Q: How does a binder grip a site that combines exposed strand backbone, a patch of small side chains and a loop bearing aromatic rings? That is the problem posed by this DUF469 domain-containing protein from Burkholderiaceae.

The target is: MKSSRRYNHRQRKKLHIGEYQELAFEVMADVAAPARQGDPEALLDRFLKEAIEANGLLMAGAIDDGQLSAYILLNAARGSVSAEQREAVEKWLQASGDFENVRVGPLRDAWYGVDQE

My starting minibinder, 80 residues long, is: NRRLRRIRRIARWLARALGVSDEDIDKAFNKVFPNEGDEPTEEKTREFIKKVTETIKKKSGDGVIFDVMGLLKIARRYNQ

The predicted pose of the binder on its target:
Amino acid sequence: MKSSRRYNHRQRKKLHIGEYQELAFEVMADVAAPARQGDPEALLDRFLKEAIEANGLLMAGAIDDGQLSAYILLNAARGSVSAEQREAVEKWLQASGDFENVRVGPLRDAWYGVDQE
Amino acid sequence: NRRLRRIRRIARWLARALGVSDEDIDKAFNKVFPNEGDEPTEEKTREFIKKVTETIKKKSGDGVIFDVMGLLKIARRYNQ
């Protein structure tokens, strides 16, 4: 987002820039060995409900071959994931006992990935 | 059309994480949204989710557990 002052309010809303920017983040983690013997569908659902939805977030996520991968964004019509929400997801994973090697990506623009480089 | 591109981008991201190509996701996407003017209605988005699910299971097997229901919630936001 170079300069939002070149765009009027309507343009910023349509283009998802300035105050209408939407930031999201990625997370990966390994499923801890004891938890791999459990039900991975229940584990993913618990992560979704307790770490993601409880913090006002949405995700597209998977558990495959003992690894969690998730793309996480704000559950609202407008706005970005906050640093506090990102931290809350990280802390939940670190505290759960079912995940290890937690890797949480930086907040990045959800609309202009490659196009903004 | 930015709504559709975002839905496709998120699906592609998850699919890449599971070893599924962008091309396979694009095929599923184009079957549901073949026209520029198509809208991500709830019914169309559920159809897309179903095709993405089939594509991922075909390529990655039945041992993959995933959730893409966030795509439906995104489509709902854009209908407001």
């Amino acid at each position: 987002m170079k300069s939002s002052r070149r765009y009027n309010h309507r343009q910023r809303k349509k283009l998802h820039i300035g105050e209408y920017q939407e930031l999201a983040f990625e997370v990966m983690a390994d499923v801890a060995a004891p938890a791999r013997q459990g039900d991975p569908e229940a584990l993913l659902d618990r992560f979704l409900k307790e770490a993601i939805e409880a913090n006002g977030l949405l995700m597209a996520g998977a558990i495959d071959d003992g690894q969690l991968s998730a793309y996480i964004l704000l559950n609202a019509a407008r706005g970005s994931v906050s640093a506090e929400q990102r931290e809350a997801v990280e802390k939940w994973l670190q505290a759960s006992g079912d995940f290890e090697n937690v890797r949480v990506g930086p907040l990045r623009d959800a609309w202009y990935g490659v196009d903004q480089e | 059309n930015r709504r559709l591109r975002r839905i496709r981008r998120i699906a592609r991201w998850l699919a890449r994480a599971l070893g599924v190509s962008d091309e396979d996701i694009d095929k599923a996407f184009n079957k549901v949204f073949p026209n520029e003017g198509d809208e991500p209605t709830e019914e169309k988005t559920r159809e897309f989710i179903k095709k993405v699910t089939e594509t991922i299971k075909k390529k990655s097997g039945d041992g993959v557990i995933f959730d893409v229901m966030g795509l439906l919630k995104i489509a709902r936001r854009y209908n407001q």

A: All structures and outcomes here are computed, and none is measured. Each variant is compared with the template, the best design so far, and replaces it only by ranking higher.

Q: Binder Arg2, in the first helix, rests against target Trp111. Would ordering Arg2Glu give me a better binder?

A: No, an equivalent one is predicted. Glutamate keeps that contact, which suggests it needs no positive charge. Binder Arg9 also gains a salt bridge to target Asp115.

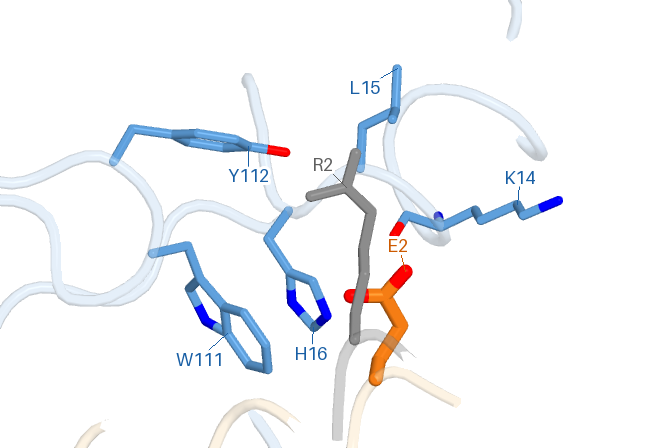
Arg2Glu near target Trp111 and Tyr112, with the old side chain gray, the new one orange and target residues blue. Only one of the repeated predictions is pictured each time, with dashes for its possible hydrogen bonds; the text follows the consensus of the predictions, so the two can differ.

Q: Binder Ser60, in the third helix, has no steady target contact. With Ser60Asn, would the complex be more or less stable?

A: More stable in the model, so this becomes the template. Asparagine finds no steady partner either, while binder Val64 and Arg77 lose contact with target Asp64 and Ala77, respectively. The contacts don't explain the gain.

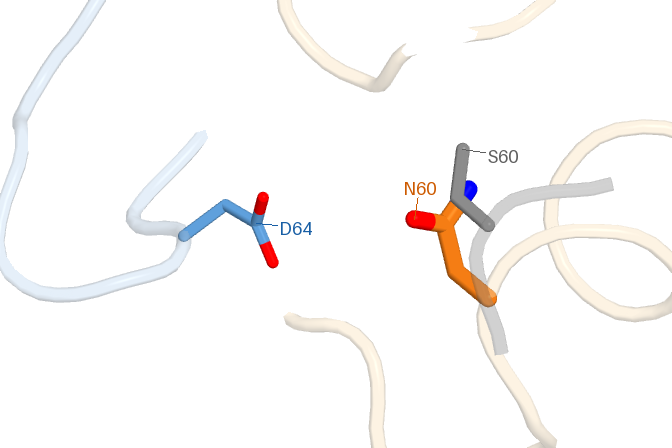
Ser60Asn near target Asp64.

Q: Binder Arg5, in the first helix, also lacks a lasting contact. Is Arg5Lys likely to make the binder stickier?

A: No, predicted binding is unchanged. Lysine stays unengaged and keeps the charge, so the target probably sees little difference.

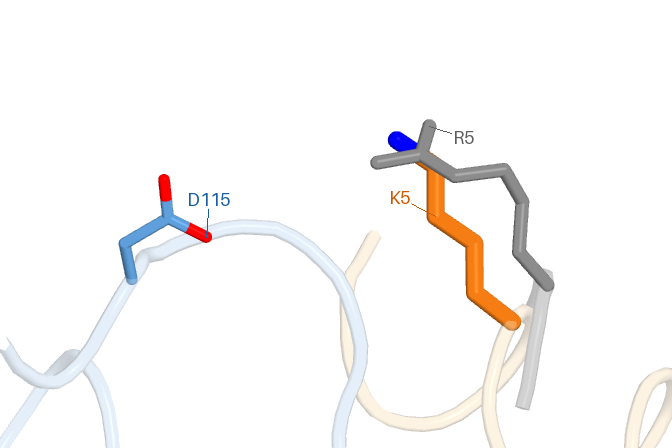
Arg5Lys near target Asp115.

Q: Further along that helix, Leu14 covers the target strand at Ala60, Gly61 and Ala62. Would Leu14Met give me a better binder?

A: No, a worse one is predicted. Methionine touches only Ala60 here. Branched leucine may fit these small residues better than a flexible chain does.

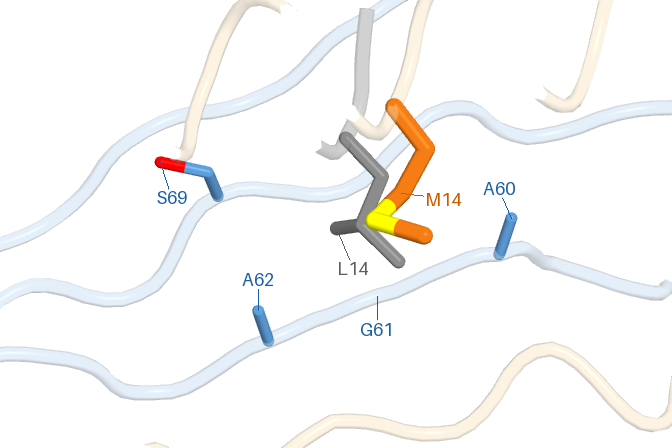
Leu14Met beside target Ala60, Gly61 and Ala62.

Q: In the same helix, Arg9 touches target Val114, and Ile10 meets target Tyr71. Would Arg9Glu with Ile10Lys make the complex more or less stable?

A: Far less stable, by prediction, and the binder can no longer be placed with confidence. Glutamate may repel the target's acidic tail, and lysine may bury a charge, but neither change is tested alone.

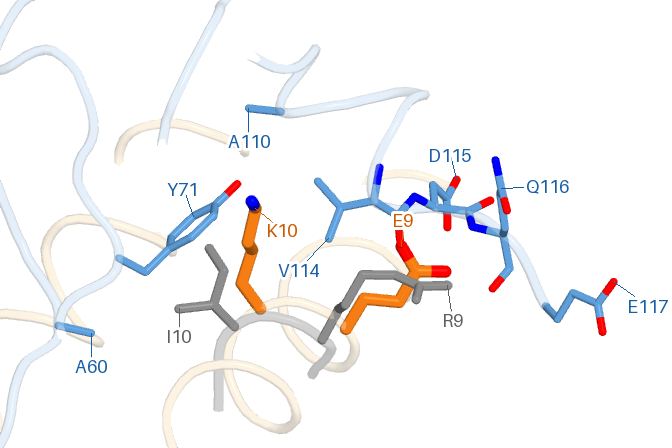
Arg9Glu and Ile10Lys laid onto the template's pose, near target Tyr71, Val114 and Asp115.

Q: Binder Ala17, also in the first helix, grazes target Asp64 and Ser69. Is Ala17Gln likely to be stickier?

A: Yes, it is predicted to be, and it joins the template. Glutamine settles against Ser69, probably because it spans a gap that alanine cannot.

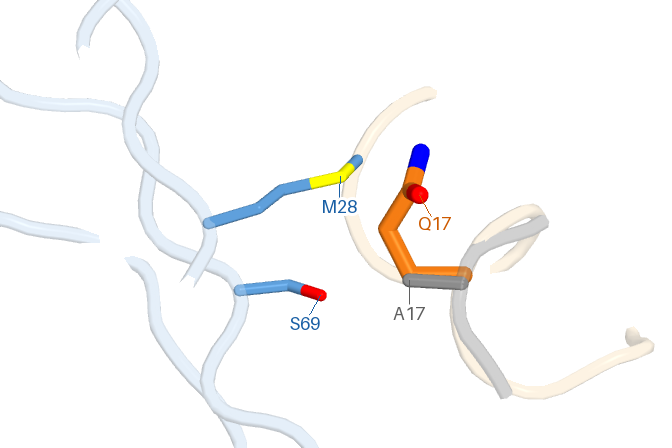
Ala17Gln near target Met28 and Ser69.

Q: On the binder's strand, Ile65 touches target Pro40, Glu41 and Leu44. It and binder Asp67 form backbone hydrogen bonds to target Ile63 and Gly61, respectively. Would ordering Ile65Trp with Asp67Leu improve the binder?

A: No, the prediction is worse. Both bonds survive, and leucine reaches target Leu44, Leu48 and Met59, but tryptophan loses Leu44. Binder Arg9 picks up target Val114. The bulky ring may fit poorly, though either change could be responsible.

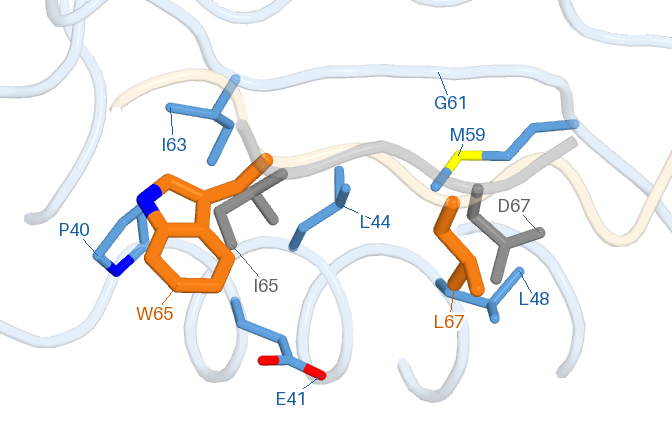
Ile65Trp and Asp67Leu near target Pro40, Glu41, Leu44, Leu48 and Met59.

Q: Given that bond to target Gly61, would Asp67Pro alone leave the complex more or less stable?

A: Less stable, as modelled. Proline touches target Leu44, but the hydrogen bond disappears. Proline has no backbone amide hydrogen, which likely spoils the strand pairing.

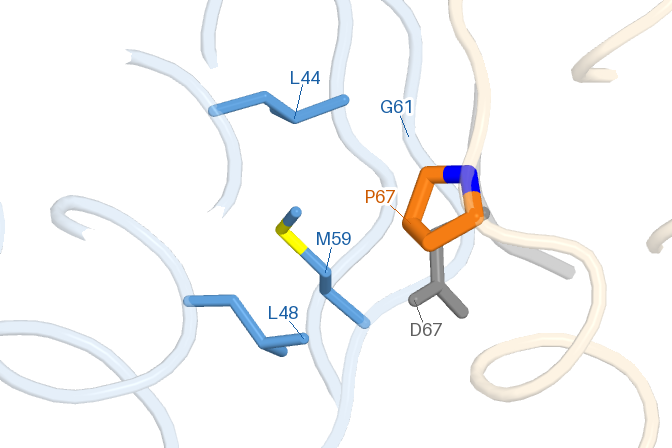
Asp67Pro near target Leu44 and Gly61.

Q: Binder Leu18, in the first helix, lies against target Ala62 and Asp64. Is Leu18Val likely to be stickier?

A: No, it is expected to be less sticky. Valine retains only Asp64 and seems too short, even though binder Leu14 gains contact with Ala62.

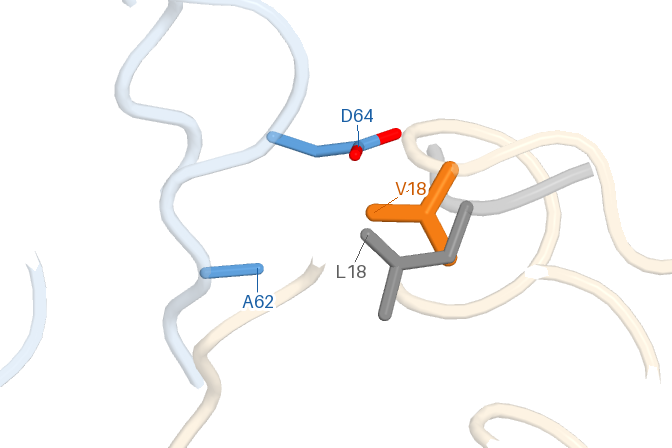
Leu18Val beside target Ala62 and Asp64.

Q: Binder Leu14 now touches target Gly61, while Tyr78, in the binder's fourth helix, has no steady partner. Would Leu14Met with Tyr78Leu make a better binder?

A: No, a far worse one is predicted. Methionine touches target Ala60, Gly61 and Ala62, and leucine reaches target Trp111, so contacts don't explain the drop. Leu14Met was unfavorable earlier, but the share due to Tyr78Leu is unknown.

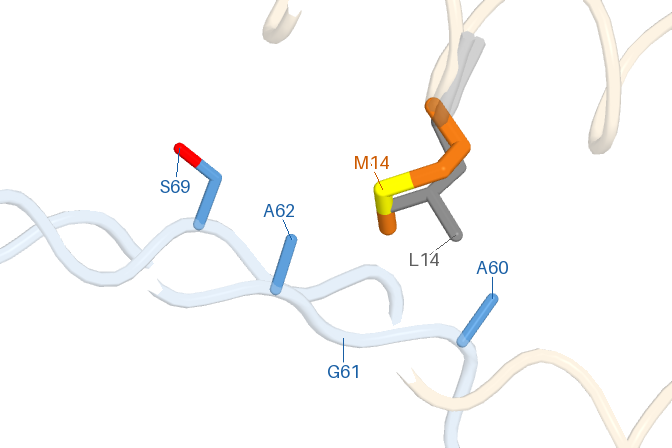
Leu14Met near target Ala60, Gly61, Ala62 and Ser69.

Q: Binder Lys73, in the fourth helix, leans on target Leu58. Would Lys73Tyr make the complex more or less stable?

A: About equally stable in the model. Tyrosine also meets Leu58, which seems to accept either a ring or lysine's hydrocarbon stem.

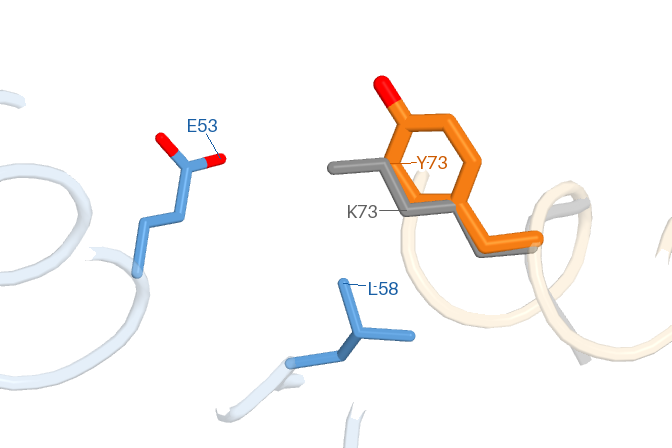
Lys73Tyr near target Glu53 and Leu58.

Q: Phe66, on the binder's strand, contacts target Ala62. Is Phe66Tyr likely to be stickier?

A: No, weaker binding is predicted. The contact persists, so the cause is unclear. The added hydroxyl may be awkward to accommodate.

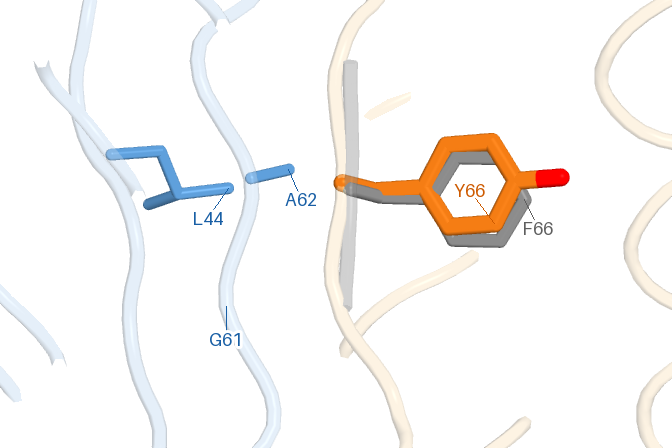
Phe66Tyr near target Gly61 and Ala62.

Q: Binder Gly70, in the fourth helix, only brushes target Leu58 and Met59. Would ordering Gly70Val give me a better binder?

A: Yes, by prediction, and it becomes the template. Valine nestles against target Leu58, Met59, Ala60 and Leu73, probably filling a hydrophobic space that glycine leaves empty.

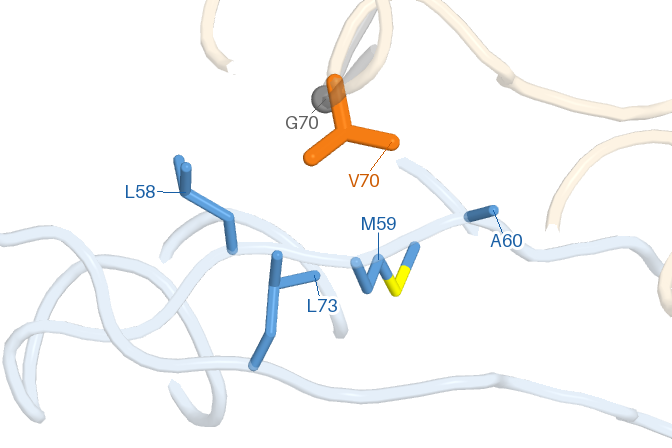
Gly70Val among target Leu58, Met59, Ala60 and Leu73.

Q: Binder Arg2 now touches target Trp111 and Tyr112, hydrogen bonding to the latter, and binder Gln17 meets target Ser69. How would Arg2Pro with Gln17Lys affect the complex's stability?

A: Computed stability is about equal. Proline keeps only Trp111, and lysine keeps Ser69. Binder Arg9 gains a salt bridge to target Asp115, and binder Leu14 reaches target Ala60, perhaps offsetting the lost bond.

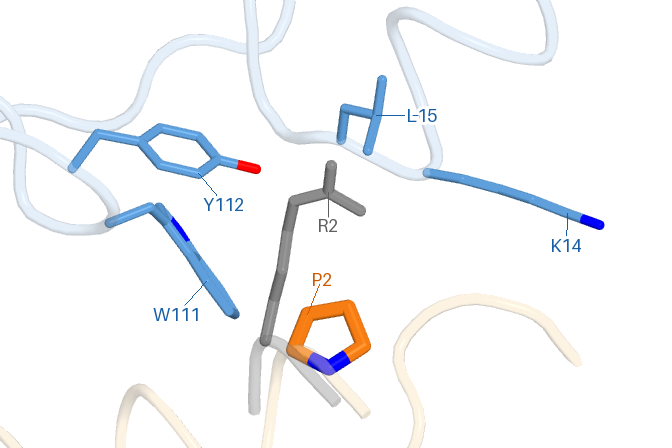
Arg2Pro near target Trp111 and Tyr112.

Q: Starting from those same Arg2 contacts, is Arg2Tyr likely to make the binder stickier?

A: No, the prediction is about the same. Tyrosine touches target His16 and Trp111 but loses Tyr112, and binder Leu14 again gains target Ala60. The Tyr112 bond appears dispensable.

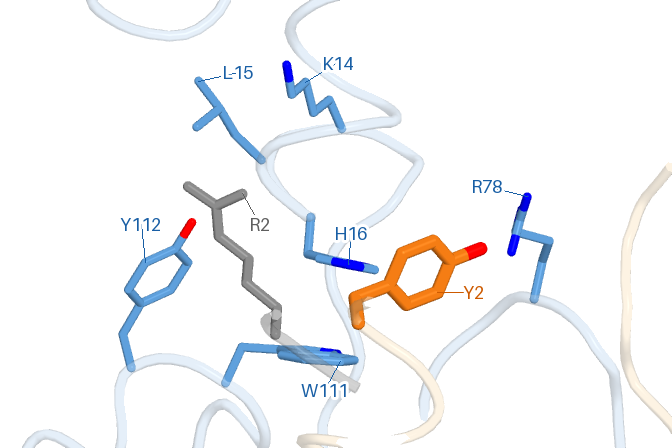
Arg2Tyr near target His16, Trp111 and Tyr112.

Q: Binder Arg3, in the first helix, skims target Trp111, and binder Phe66 rests on target Ala62. Would Arg3Thr with Phe66Val give me a better binder?

A: Yes, a better one is predicted, and both enter the template. Threonine still skims Trp111, valine only grazes target Gly61 and Ala62, and binder Leu14 gains target Ala60, Ala62 and Ser69. The smaller, strand-favoring valine may let the helix settle closer, but neither change can be credited alone.

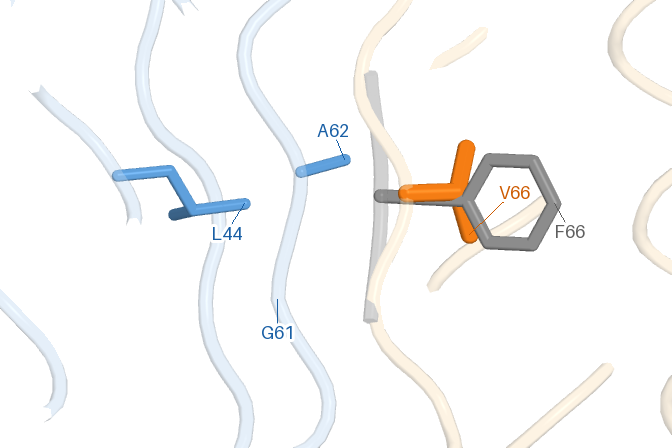
Phe66Val near target Gly61 and Ala62.

Q: Val68, in a binder loop, hardly reaches target Ala60. Would Val68Met make the complex more or less stable?

A: About equally stable, as modelled. Methionine's contact is just as faint, so its extra length apparently goes unused.

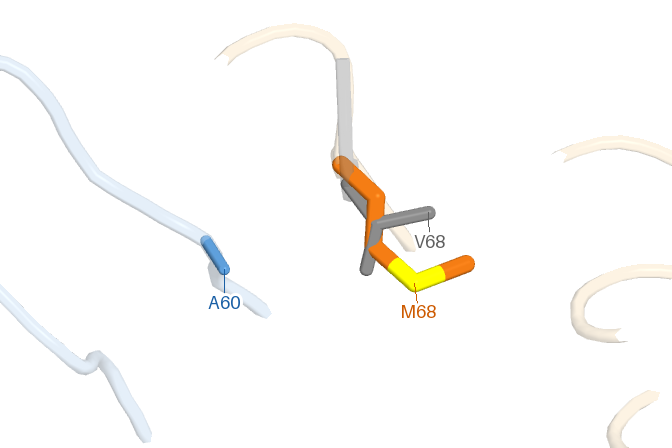
Val68Met near target Ala60.

Q: Binder Arg6, in the first helix, forms a salt bridge with target Glu22 and touches target Trp111. Is Arg6Leu likely to be stickier?

A: No, predicted binding is unchanged. Leucine lies against target Ala110 and Trp111. Binder Arg77 takes over the bridge while losing its packing against target Ala76, and binder Arg2 gains a hydrogen bond to target Tyr112. These shifts may cancel out.

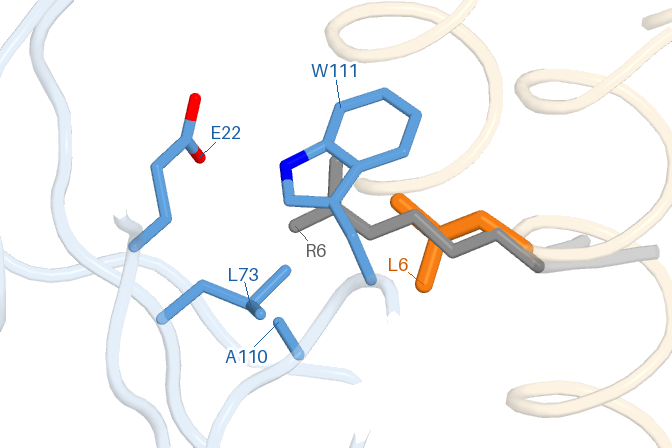
Arg6Leu near target Glu22, Ala110 and Trp111.

Q: Which design ranks best overall?

A: The one carrying Arg3Thr, Ala17Gln, Ser60Asn, Phe66Val and Gly70Val. It ranks far above the start, with a confidently predicted interface in which binder Asn60 hydrogen bonds to target Asp64.

Its sequence is: NRTLRRIRRIARWLARQLGVSDEDIDKAFNKVFPNEGDEPTEEKTREFIKKVTETIKKKNGDGVIVDVMVLLKIARRYNQ

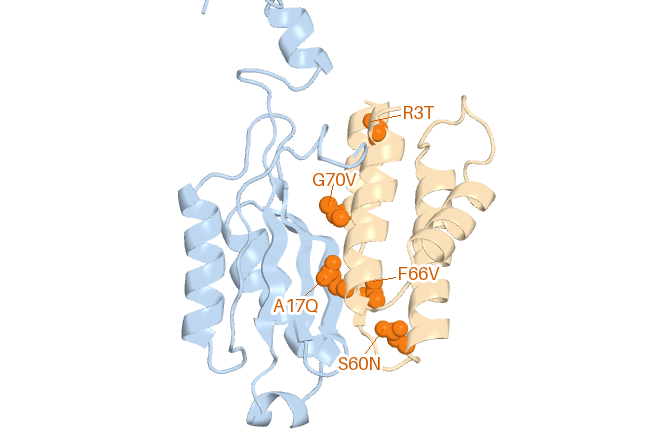
The final complex, with the target pale blue, the binder pale orange and side chains that differ from the start as orange spheres.

Q: So what does this target want from a binder?

A: The predictions favor a close hydrophobic fit over the target's strands, with leucine at binder positions 14 and 18 and valine at 70. Binder Ile10 and Trp13 cover target Tyr71, though neither is tested alone. The binder's strand pairs through Ile65 and Asp67, and valine at 66 does well together with threonine at 3. Glutamine at 17 and asparagine at 60 are favored, while positions 2, 5, 6, 68 and 73 tolerate the changes tried.

The predictions disfavor methionine at binder position 14, valine at 18, tyrosine at 66 and proline at 67. They also argue against pairing Ile65Trp with Asp67Leu, and strongly against Arg9Glu with Ile10Lys or Leu14Met with Tyr78Leu.